# Designing a minibinder against the β-sheet of CyaY

A tryptophan lies on the β-sheet of CyaY, an iron-sulfur cluster assembly protein from Buchnera aphidicola subsp. Baizongia pistaciae. Around it, hydrophobic and polar side chains form the site for a 77-residue helical minibinder. All structures here are computed, and every statement about binding is inferred from them rather than measured.

Target sequence: MKKNNSNPLKINEYHTLVNKLFLLIEENIDKNQEKCDIDCELHHNMLIINLNNTNQVIINKQESLKQIWLATKKNGYHFEYINKQWICNRTKKDFWNVLQESCVYQTNKCIQFLKNIY

Starting binder: SGAVKAELARLLAEDPDQIFIAIINAKSIPHLYEILAALKELEGESGLSKDKEEFVRGAISFTEGMIKYRKLFAAQN

Computed backbone of the complex, before any changes:
């Protein structure tokens, strides 16, 4: 039997989890826009985070794989939902840690992402 | 397109995450179309494992998204 990392996600569950994730990212950015040169744009399946007008972090929904992909100019990651967390299947890092690392370096440590804002 | 396909095939075998980096760093919309065409050729090849087939489909979707995004940005500027 396959290695069991979690119960198989249904497509409607995937969408609910991804929508929640994207909302939390957008809220974190909204809270920091006045202090940091950061904004985000949602284009259908892609959340594009613009950093200091020169760098991007792109978060893409991959519905057929039930994954979230995160990419920068130098690094790429893909995450599976395992044990109620989005976990990179290569590095085993949590999504929020990777997002934090990707954005903090490029914003001179201006922004801190919190997965539980409220 | 032959050189791009060969490089993407190499990355697919050795370090697939570099394919995302290549897509983001594409210099132009024509370059993205070249990447897209090469990925579609790889998708049509027999002998890919199921995981690699799914990865290629994801990369195609990602490339298509990047093309749409860059076209929108270009039209606004």
């Amino acid at each position: 039997m396959k290695k069991n990392n979690s119960n198989p996600l249904k497509i409607n569950e995937y969408h609910t989890l991804v929508n929640k994730l994207f909302l939390l990212i957008e809220e974190n950015i909204d809270k920091n826009q006045e202090k940091c040169d950061i904004d985000c744009e949602l284009h259908h399946n892609m959340l594009i985070i613009n950093l200091n007008n020169t760098n991007q972090v792109i978060i893409n929904k991959q519905e057929s794989l039930k994954q979230i992909w995160l990419a920068t100019k130098k690094n790429g990651y893909h995450f599976e939902y395992i044990n109620k967390q989005w976990i990179c299947n290569r590095t085993k890092k949590d999504f929020w840690n990777v997002l934090q690392e990707s954005c903090v370096y490029q914003t001179n440590k201006c922004i801190q992402f919190l997965k539980n804002i409220y | 397109s032959g050189a791009v396909k060969a490089e993407l095939a190499r990355l697919l075998a050795e370090d697939p995450d570099q394919i995302f980096i290549a897509i983001i760093n594409a210099k132009s919309i024509p370059h993205l179309y070249e990447i897209l065409a090469a990925l579609k050729e790889l998708e049509g090849e027999s002998g890919l494992s199921k995981d690699k087939e799914e990865f290629v489909r994801g990369a195609i979707s990602f490339t298509e998204g990047m093309i749409k995004y860059r076209k929108l940005f270009a039209a606004q500027n």

On binder helix 2, Phe20 rests against that tryptophan, target Trp69, while Asp17 forms a salt bridge with target Arg90. On helix 4, Phe62 covers target Ile58, Asn60 and Trp69, and Tyr69 reaches target His43, Ile48 and Gln56. Each mutant is made from, and compared with, the current lead: the best binder so far.

## The sheet around target Trp69

The first mutant, Phe20→Ile, Asn25→Ala and Gly65→Asp, is predicted to strengthen binding greatly and becomes the current lead. Ile20 keeps the contact with target Trp69 and adds Ala71 and Gly76. Ala25 gives up a hydrogen bond to the target's Lys73 backbone, while Asp65 settles against target Met46, which glycine only grazed. Binder Tyr69 also gains a hydrogen bond to target Glu41. A smaller residue at 20 may let the helices sit closer, though no substitution can be credited alone.

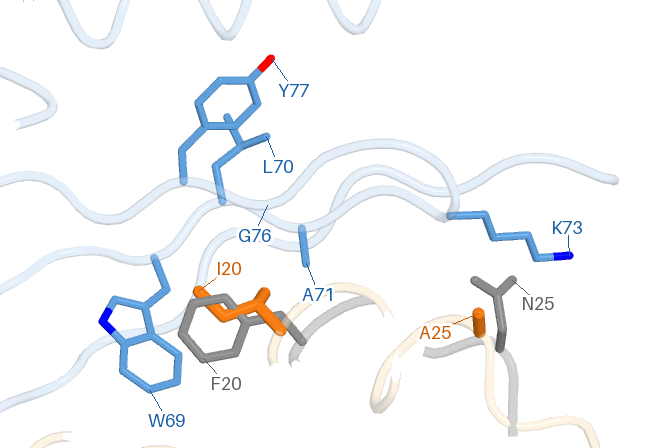
Phe20→Ile and Asn25→Ala near target Trp69, Ala71 and Lys73, with old side chains gray, new ones orange and target residues blue. These views use one predicted model apiece and draw its polar contacts as dashes; the text goes by what most predictions agree on, which may be fewer bonds.

Combining Asp17→Tyr, Ile20→Leu and Lys68→Thr is predicted to weaken binding sharply. Tyr17 touches target His78 and Arg90 but lacks the aspartate's hydrogen bond and salt bridge. Leu20 trades target Ala71 and Gly76 for His78, and binder Phe62 leaves target Trp69 and Ala71, suggesting a loosened hydrophobic centre.

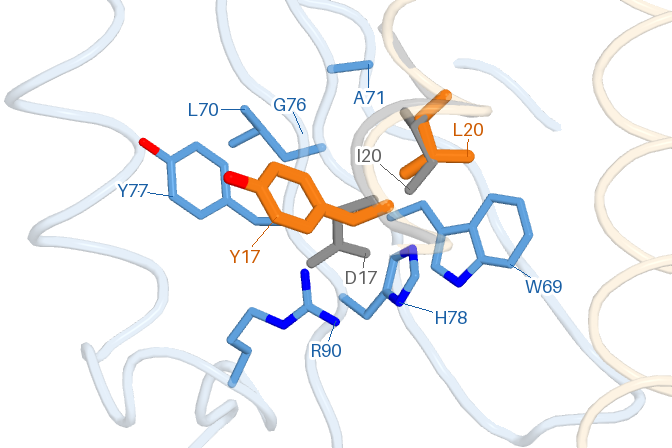
Ile20→Leu and Asp17→Tyr beside target Trp69, His78 and Arg90.

With Ile20→Tyr, Glu54→Phe and Tyr69→Leu, predicted binding is far weaker. The binder cannot be placed reliably, so its new contacts are unknown. Tyrosine may crowd the space isoleucine filled, and a leucine side chain cannot hydrogen-bond to target Glu41 or Gln56.

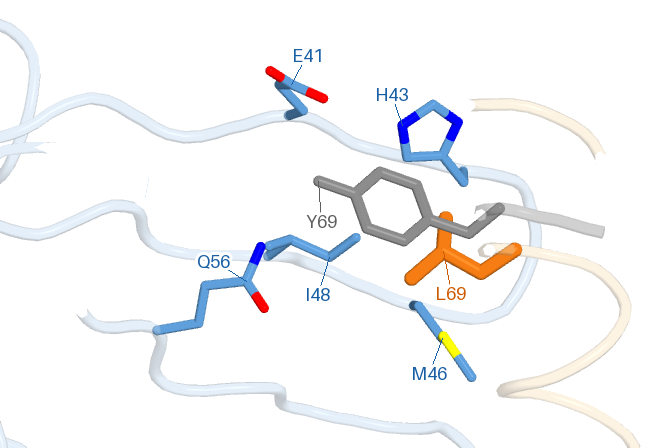
Tyr69→Leu among target Glu41, His43, Ile48 and Gln56.

Ala59→Val, Phe62→Met and Tyr69→Leu together are predicted to weaken binding greatly. Val59 still meets target Trp69. However, where the Phe62 ring spanned target Met46, Ile58, Asn60, Trp69 and Ala71, the flexible methionine reaches only Met46. Leu69 also loses the tyrosine's hydrogen bonds, so either ring could account for the decline.

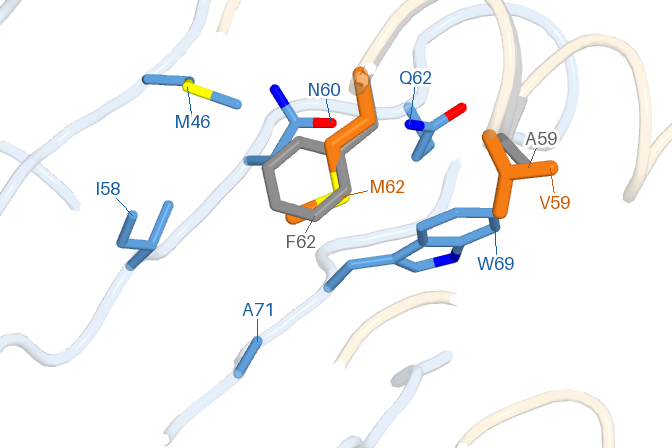
Phe62→Met and Ala59→Val facing target Met46, Ile58 and Trp69.

## The loops and strands flanking the centre

Ile21→Pro, Val56→Ala and Leu72→Ala leave predicted binding about the same, and the current lead stays. Pro21 retains target Lys74 and Asn75, though not Lys73. Binder positions 56 and 72 have little or no target contact before or after, which may explain their tolerance.

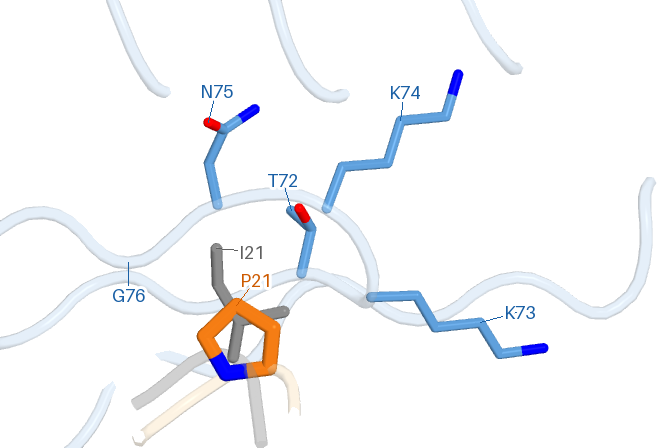
Ile21→Pro beside the target loop from Thr72 to Gly76.

The mutant carrying Glu54→Tyr, Gly58→His and Asp65→Val is predicted to weaken binding severely. No dependable bound arrangement emerges. In the current lead, the Gly58 backbone hydrogen-bonds to target Gln62, a close approach that a histidine might obstruct.

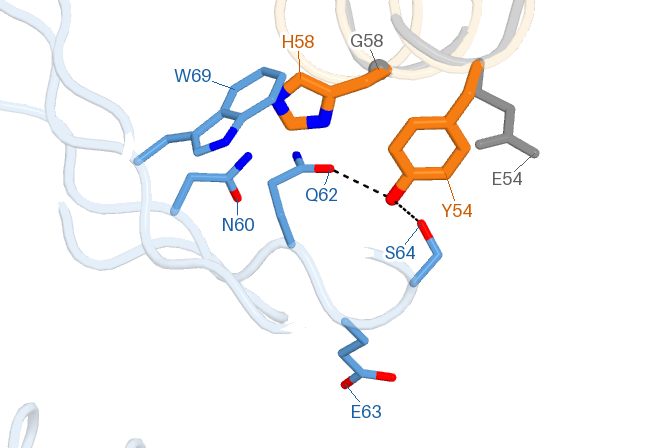
Gly58→His and Glu54→Tyr near target Gln62, Ser64 and Trp69, with the old binder laid onto the new pose.

Predicted binding weakens with Ala25→Tyr, Glu54→Gln and Phe62→Leu. Tyr25 adds hydrogen bonds to the target backbone at Gln56 and Lys73, and Gln54 stays on target Leu65. Yet Leu62 loses target Ile58 and Ala71, and binder Ile20 slips off target Ala71 and Gly76. The new polar contacts apparently fail to repay the lost central packing.

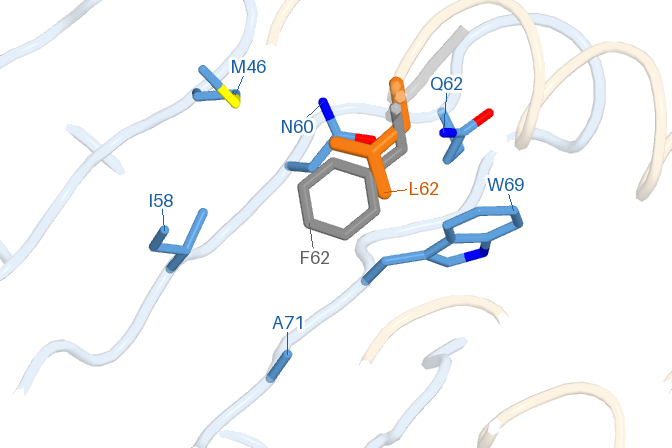
Phe62→Leu over target Met46, Ile58, Trp69 and Ala71.

Asp17→Asn, Ile20→Val and Lys50→Thr make no appreciable difference to predicted binding and are not kept. Asn17 gives up target Arg90 and His78 but hydrogen-bonds to the Gly76 backbone, while Val20 still covers target Trp69 and Ala71. Binder position 50 stays outside the interface. The salt bridge thus seems replaceable in this setting.

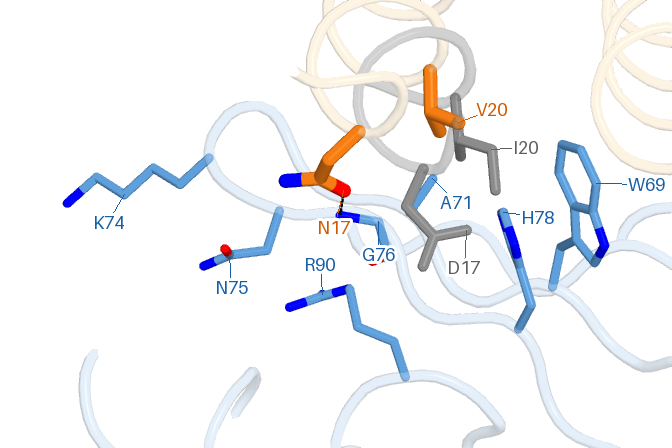
Asp17→Asn and Ile20→Val with target Trp69, Gly76 and Arg90.

## Helix 4 and the target's histidine edge

Glu54→Asp, Glu64→Lys and Lys68→Ser are predicted to strengthen binding, and this mutant becomes the current lead. Lys68 had no stable partner, whereas the short serine hydrogen-bonds to target His43 and His44, whose rings can donate or accept such bonds. Asp54 remains on target Leu65, and binder position 64 makes no lasting contact. Serine offers a plausible explanation, but it is not tested alone.

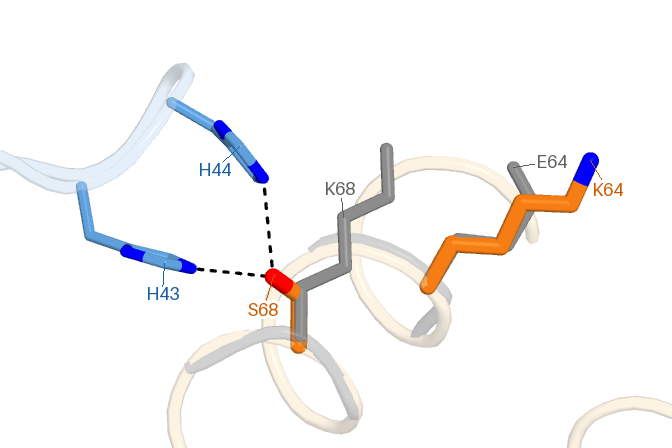
Lys68→Ser and Glu64→Lys with target His43 and His44.

Introducing Ala59→Leu, Asp65→Ser and Leu72→Glu is predicted to weaken binding. Ser65 exchanges contact with target His44 for a hydrogen bond to Asn45, and Glu72 bonds to target His43. Across the interface, however, binder Asp17 loses target Tyr77 and His78. The bulkier Leu59, against target Trp69, may shift the binder.

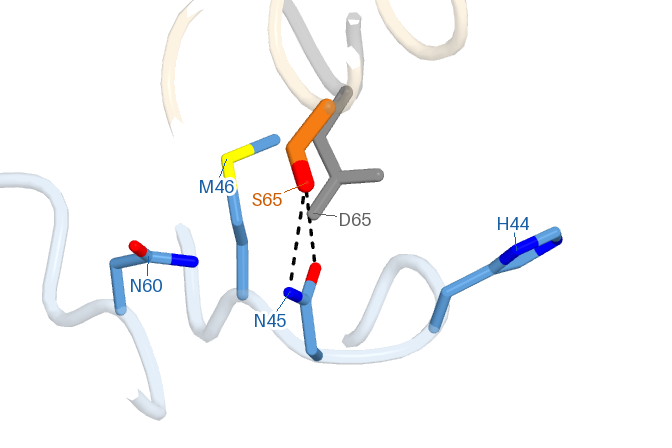
Asp65→Ser beside target His44, Asn45 and Met46.

After Ile20→Leu, Asp54→Leu and Ser68→Asn, predicted binding is essentially unchanged, so the current lead stands. Leu20 and Leu54 reproduce their predecessors' contacts, and Asn68 keeps the hydrogen bond to target His43, though not His44. Leucine at 20 is therefore unlikely to explain by itself the earlier decline alongside Asp17→Tyr.

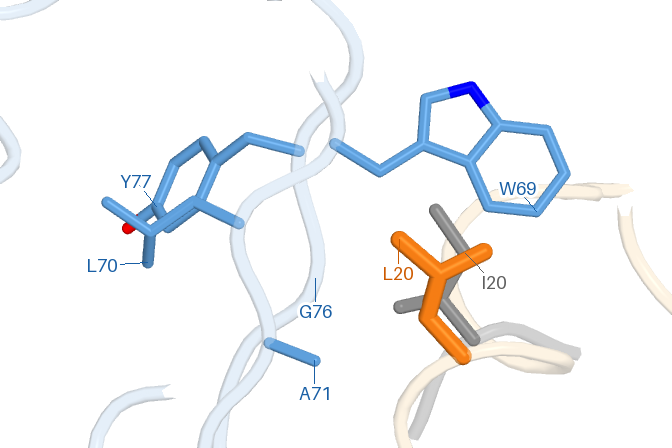
Ile20→Leu against target Trp69, Ala71 and Gly76.

## The rim of the interface

Asp17→Gln, Phe62→Leu and Asp65→Tyr are predicted to weaken binding greatly. The modelled placement is too uncertain to supply new contacts. The mutant removes a charged partner of target Arg90 and the central ring, and adds bulk near target Met46; any of these could contribute.

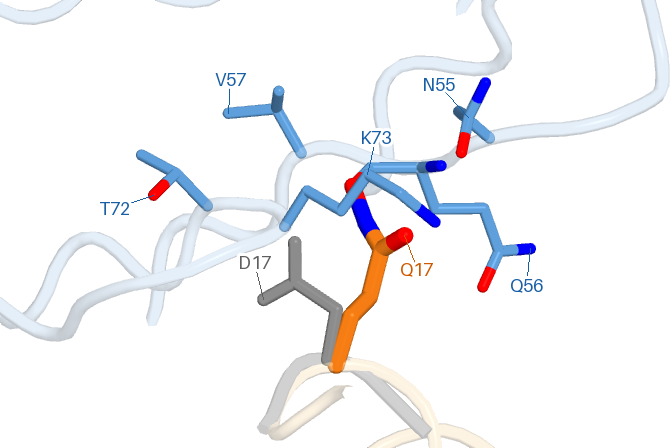
Asp17→Gln near target Gln56, Thr72 and Lys73, with the old binder laid onto the new pose.

Together, Leu11→Tyr, Ser46→Pro and Phe73→Lys are predicted to strengthen binding slightly, and all pass into the current lead. Binder Lys73 forms a salt bridge with target Glu41, where phenylalanine made no lasting contact. This charge pairing may supply the gain, although binder positions 11 and 46, away from the interface, could act through the fold.

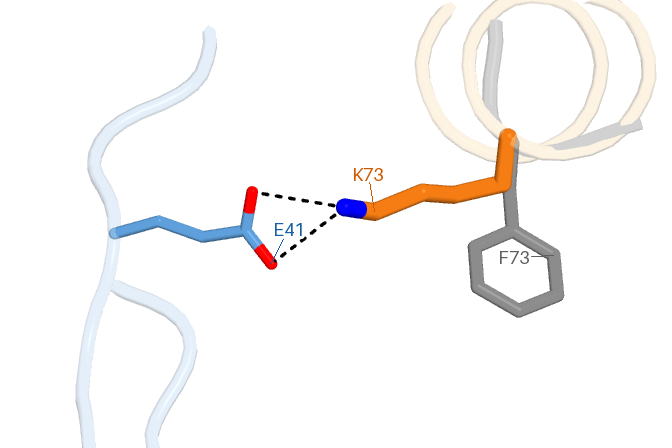
Phe73→Lys opposite target Glu41.

Predicted binding holds about level with Tyr11→Leu, Ile21→Ala and Asp54→Glu, which are not carried forward. Ala21 keeps target Asn75 while losing Lys74 and Gly76, and Glu54 still meets target Leu65. Neither bulk at binder position 21 nor tyrosine at 11 appears essential.

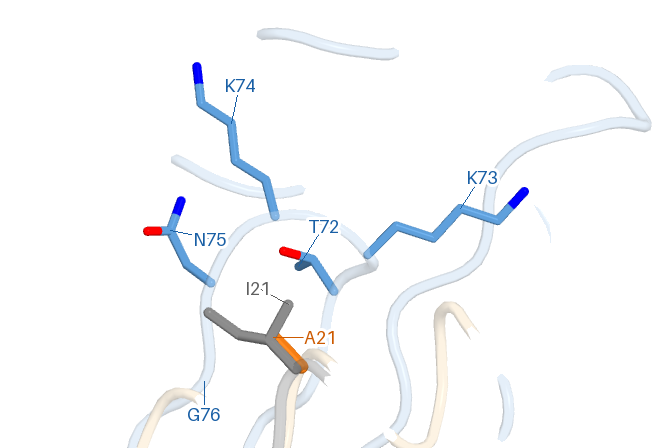
Ile21→Ala beside target Lys74, Asn75 and Gly76.

The combination of Asp17→Tyr, Asp54→Met and Tyr69→Phe is predicted to weaken binding. Phe69 preserves the ring's packing but, lacking a hydroxyl, loses the hydrogen bonds to target Glu41 and Gln56. Tyr17 forfeits the polar links to target His78 and Arg90, while Met54 keeps target Leu65 and adds Ser64. Polar losses at opposite ends of the site are the likely cost.

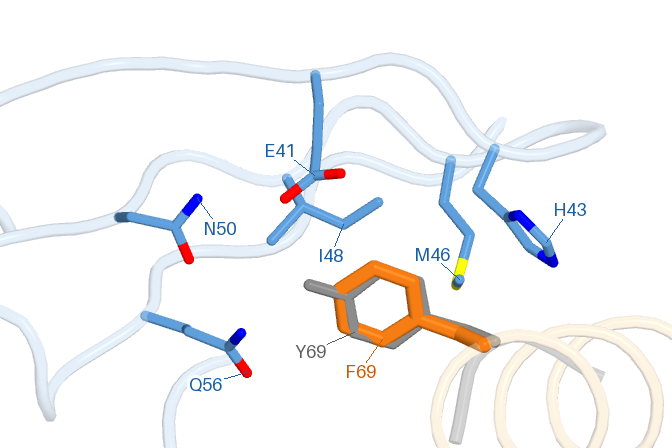
Tyr69→Phe among target Glu41, His43, Ile48 and Gln56.

For Ile21→Tyr, Phe55→Leu and Gly58→Gln, the prediction is much weaker binding. Tyr21 adds a hydrogen bond to the target's Gly76 backbone, and Leu55 stays on target Trp69. Gln58 loses glycine's backbone bond to target Gln62, instead pressing against Gln62, Leu65 and Trp69 and bonding to Ser64. Binder Asp15 parts from target Arg90, and binder Lys27 approaches the like-charged target Lys73. A large side chain at 58 may displace the binder despite adding contacts.

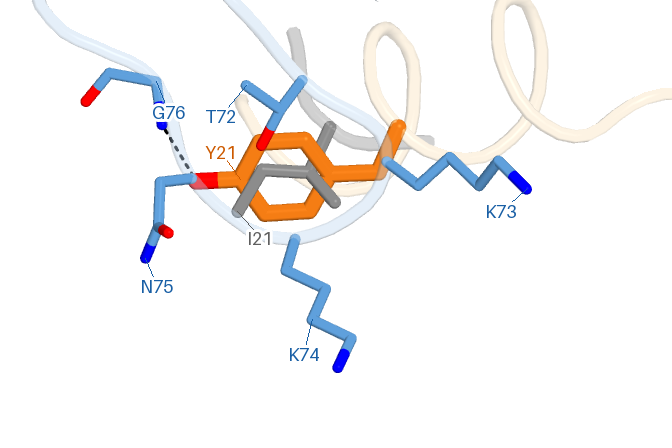
Ile21→Tyr along the target loop from Thr72 to Gly76.

## The whole interface

The best design overall is the Leu11→Tyr, Ser46→Pro and Phe73→Lys mutant, which inherits Phe20→Ile, Asn25→Ala, Gly65→Asp, Glu54→Asp, Glu64→Lys and Lys68→Ser. It is predicted to bind far more strongly than the start, with a confidently modelled interface.

Final binder: SGAVKAELARYLAEDPDQIIIAIIAAKSIPHLYEILAALKELEGEPGLSKDKEDFVRGAISFTKDMISYRKLKAAQN

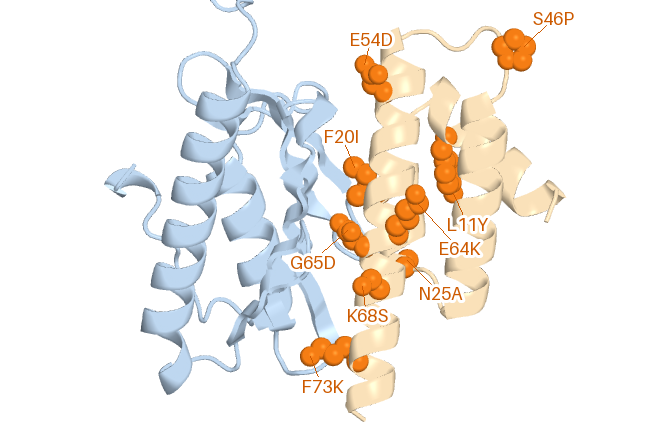
The final complex, with the target pale blue, the binder pale orange and side chains that differ from the start as orange spheres.

The predictions favor a closely fitted hydrophobic centre over target Trp69, Ile58 and Ala71. The binder supplies it with Phe62, Ile24 and an aliphatic residue at 20 (isoleucine, leucine or valine), while Gly58 and Ala59 appear to leave room for a close approach.

Around this centre, they favor matched polar groups on the binder: Tyr69 toward target Glu41 and Gln56, serine or asparagine at 68 toward target His43, aspartate or asparagine at 17 near target Gly76, Asp65 beside target Met46, and perhaps Lys73 opposite target Glu41. Binder positions 21 and 54 are comparatively tolerant.

Because the substitutions come in groups, each preference remains an inference. The predictions argue against aromatic residues at binder positions 17 and 20, added bulk at 58 and 59, and replacing Phe62 or Tyr69, even when new hydrogen bonds appear elsewhere.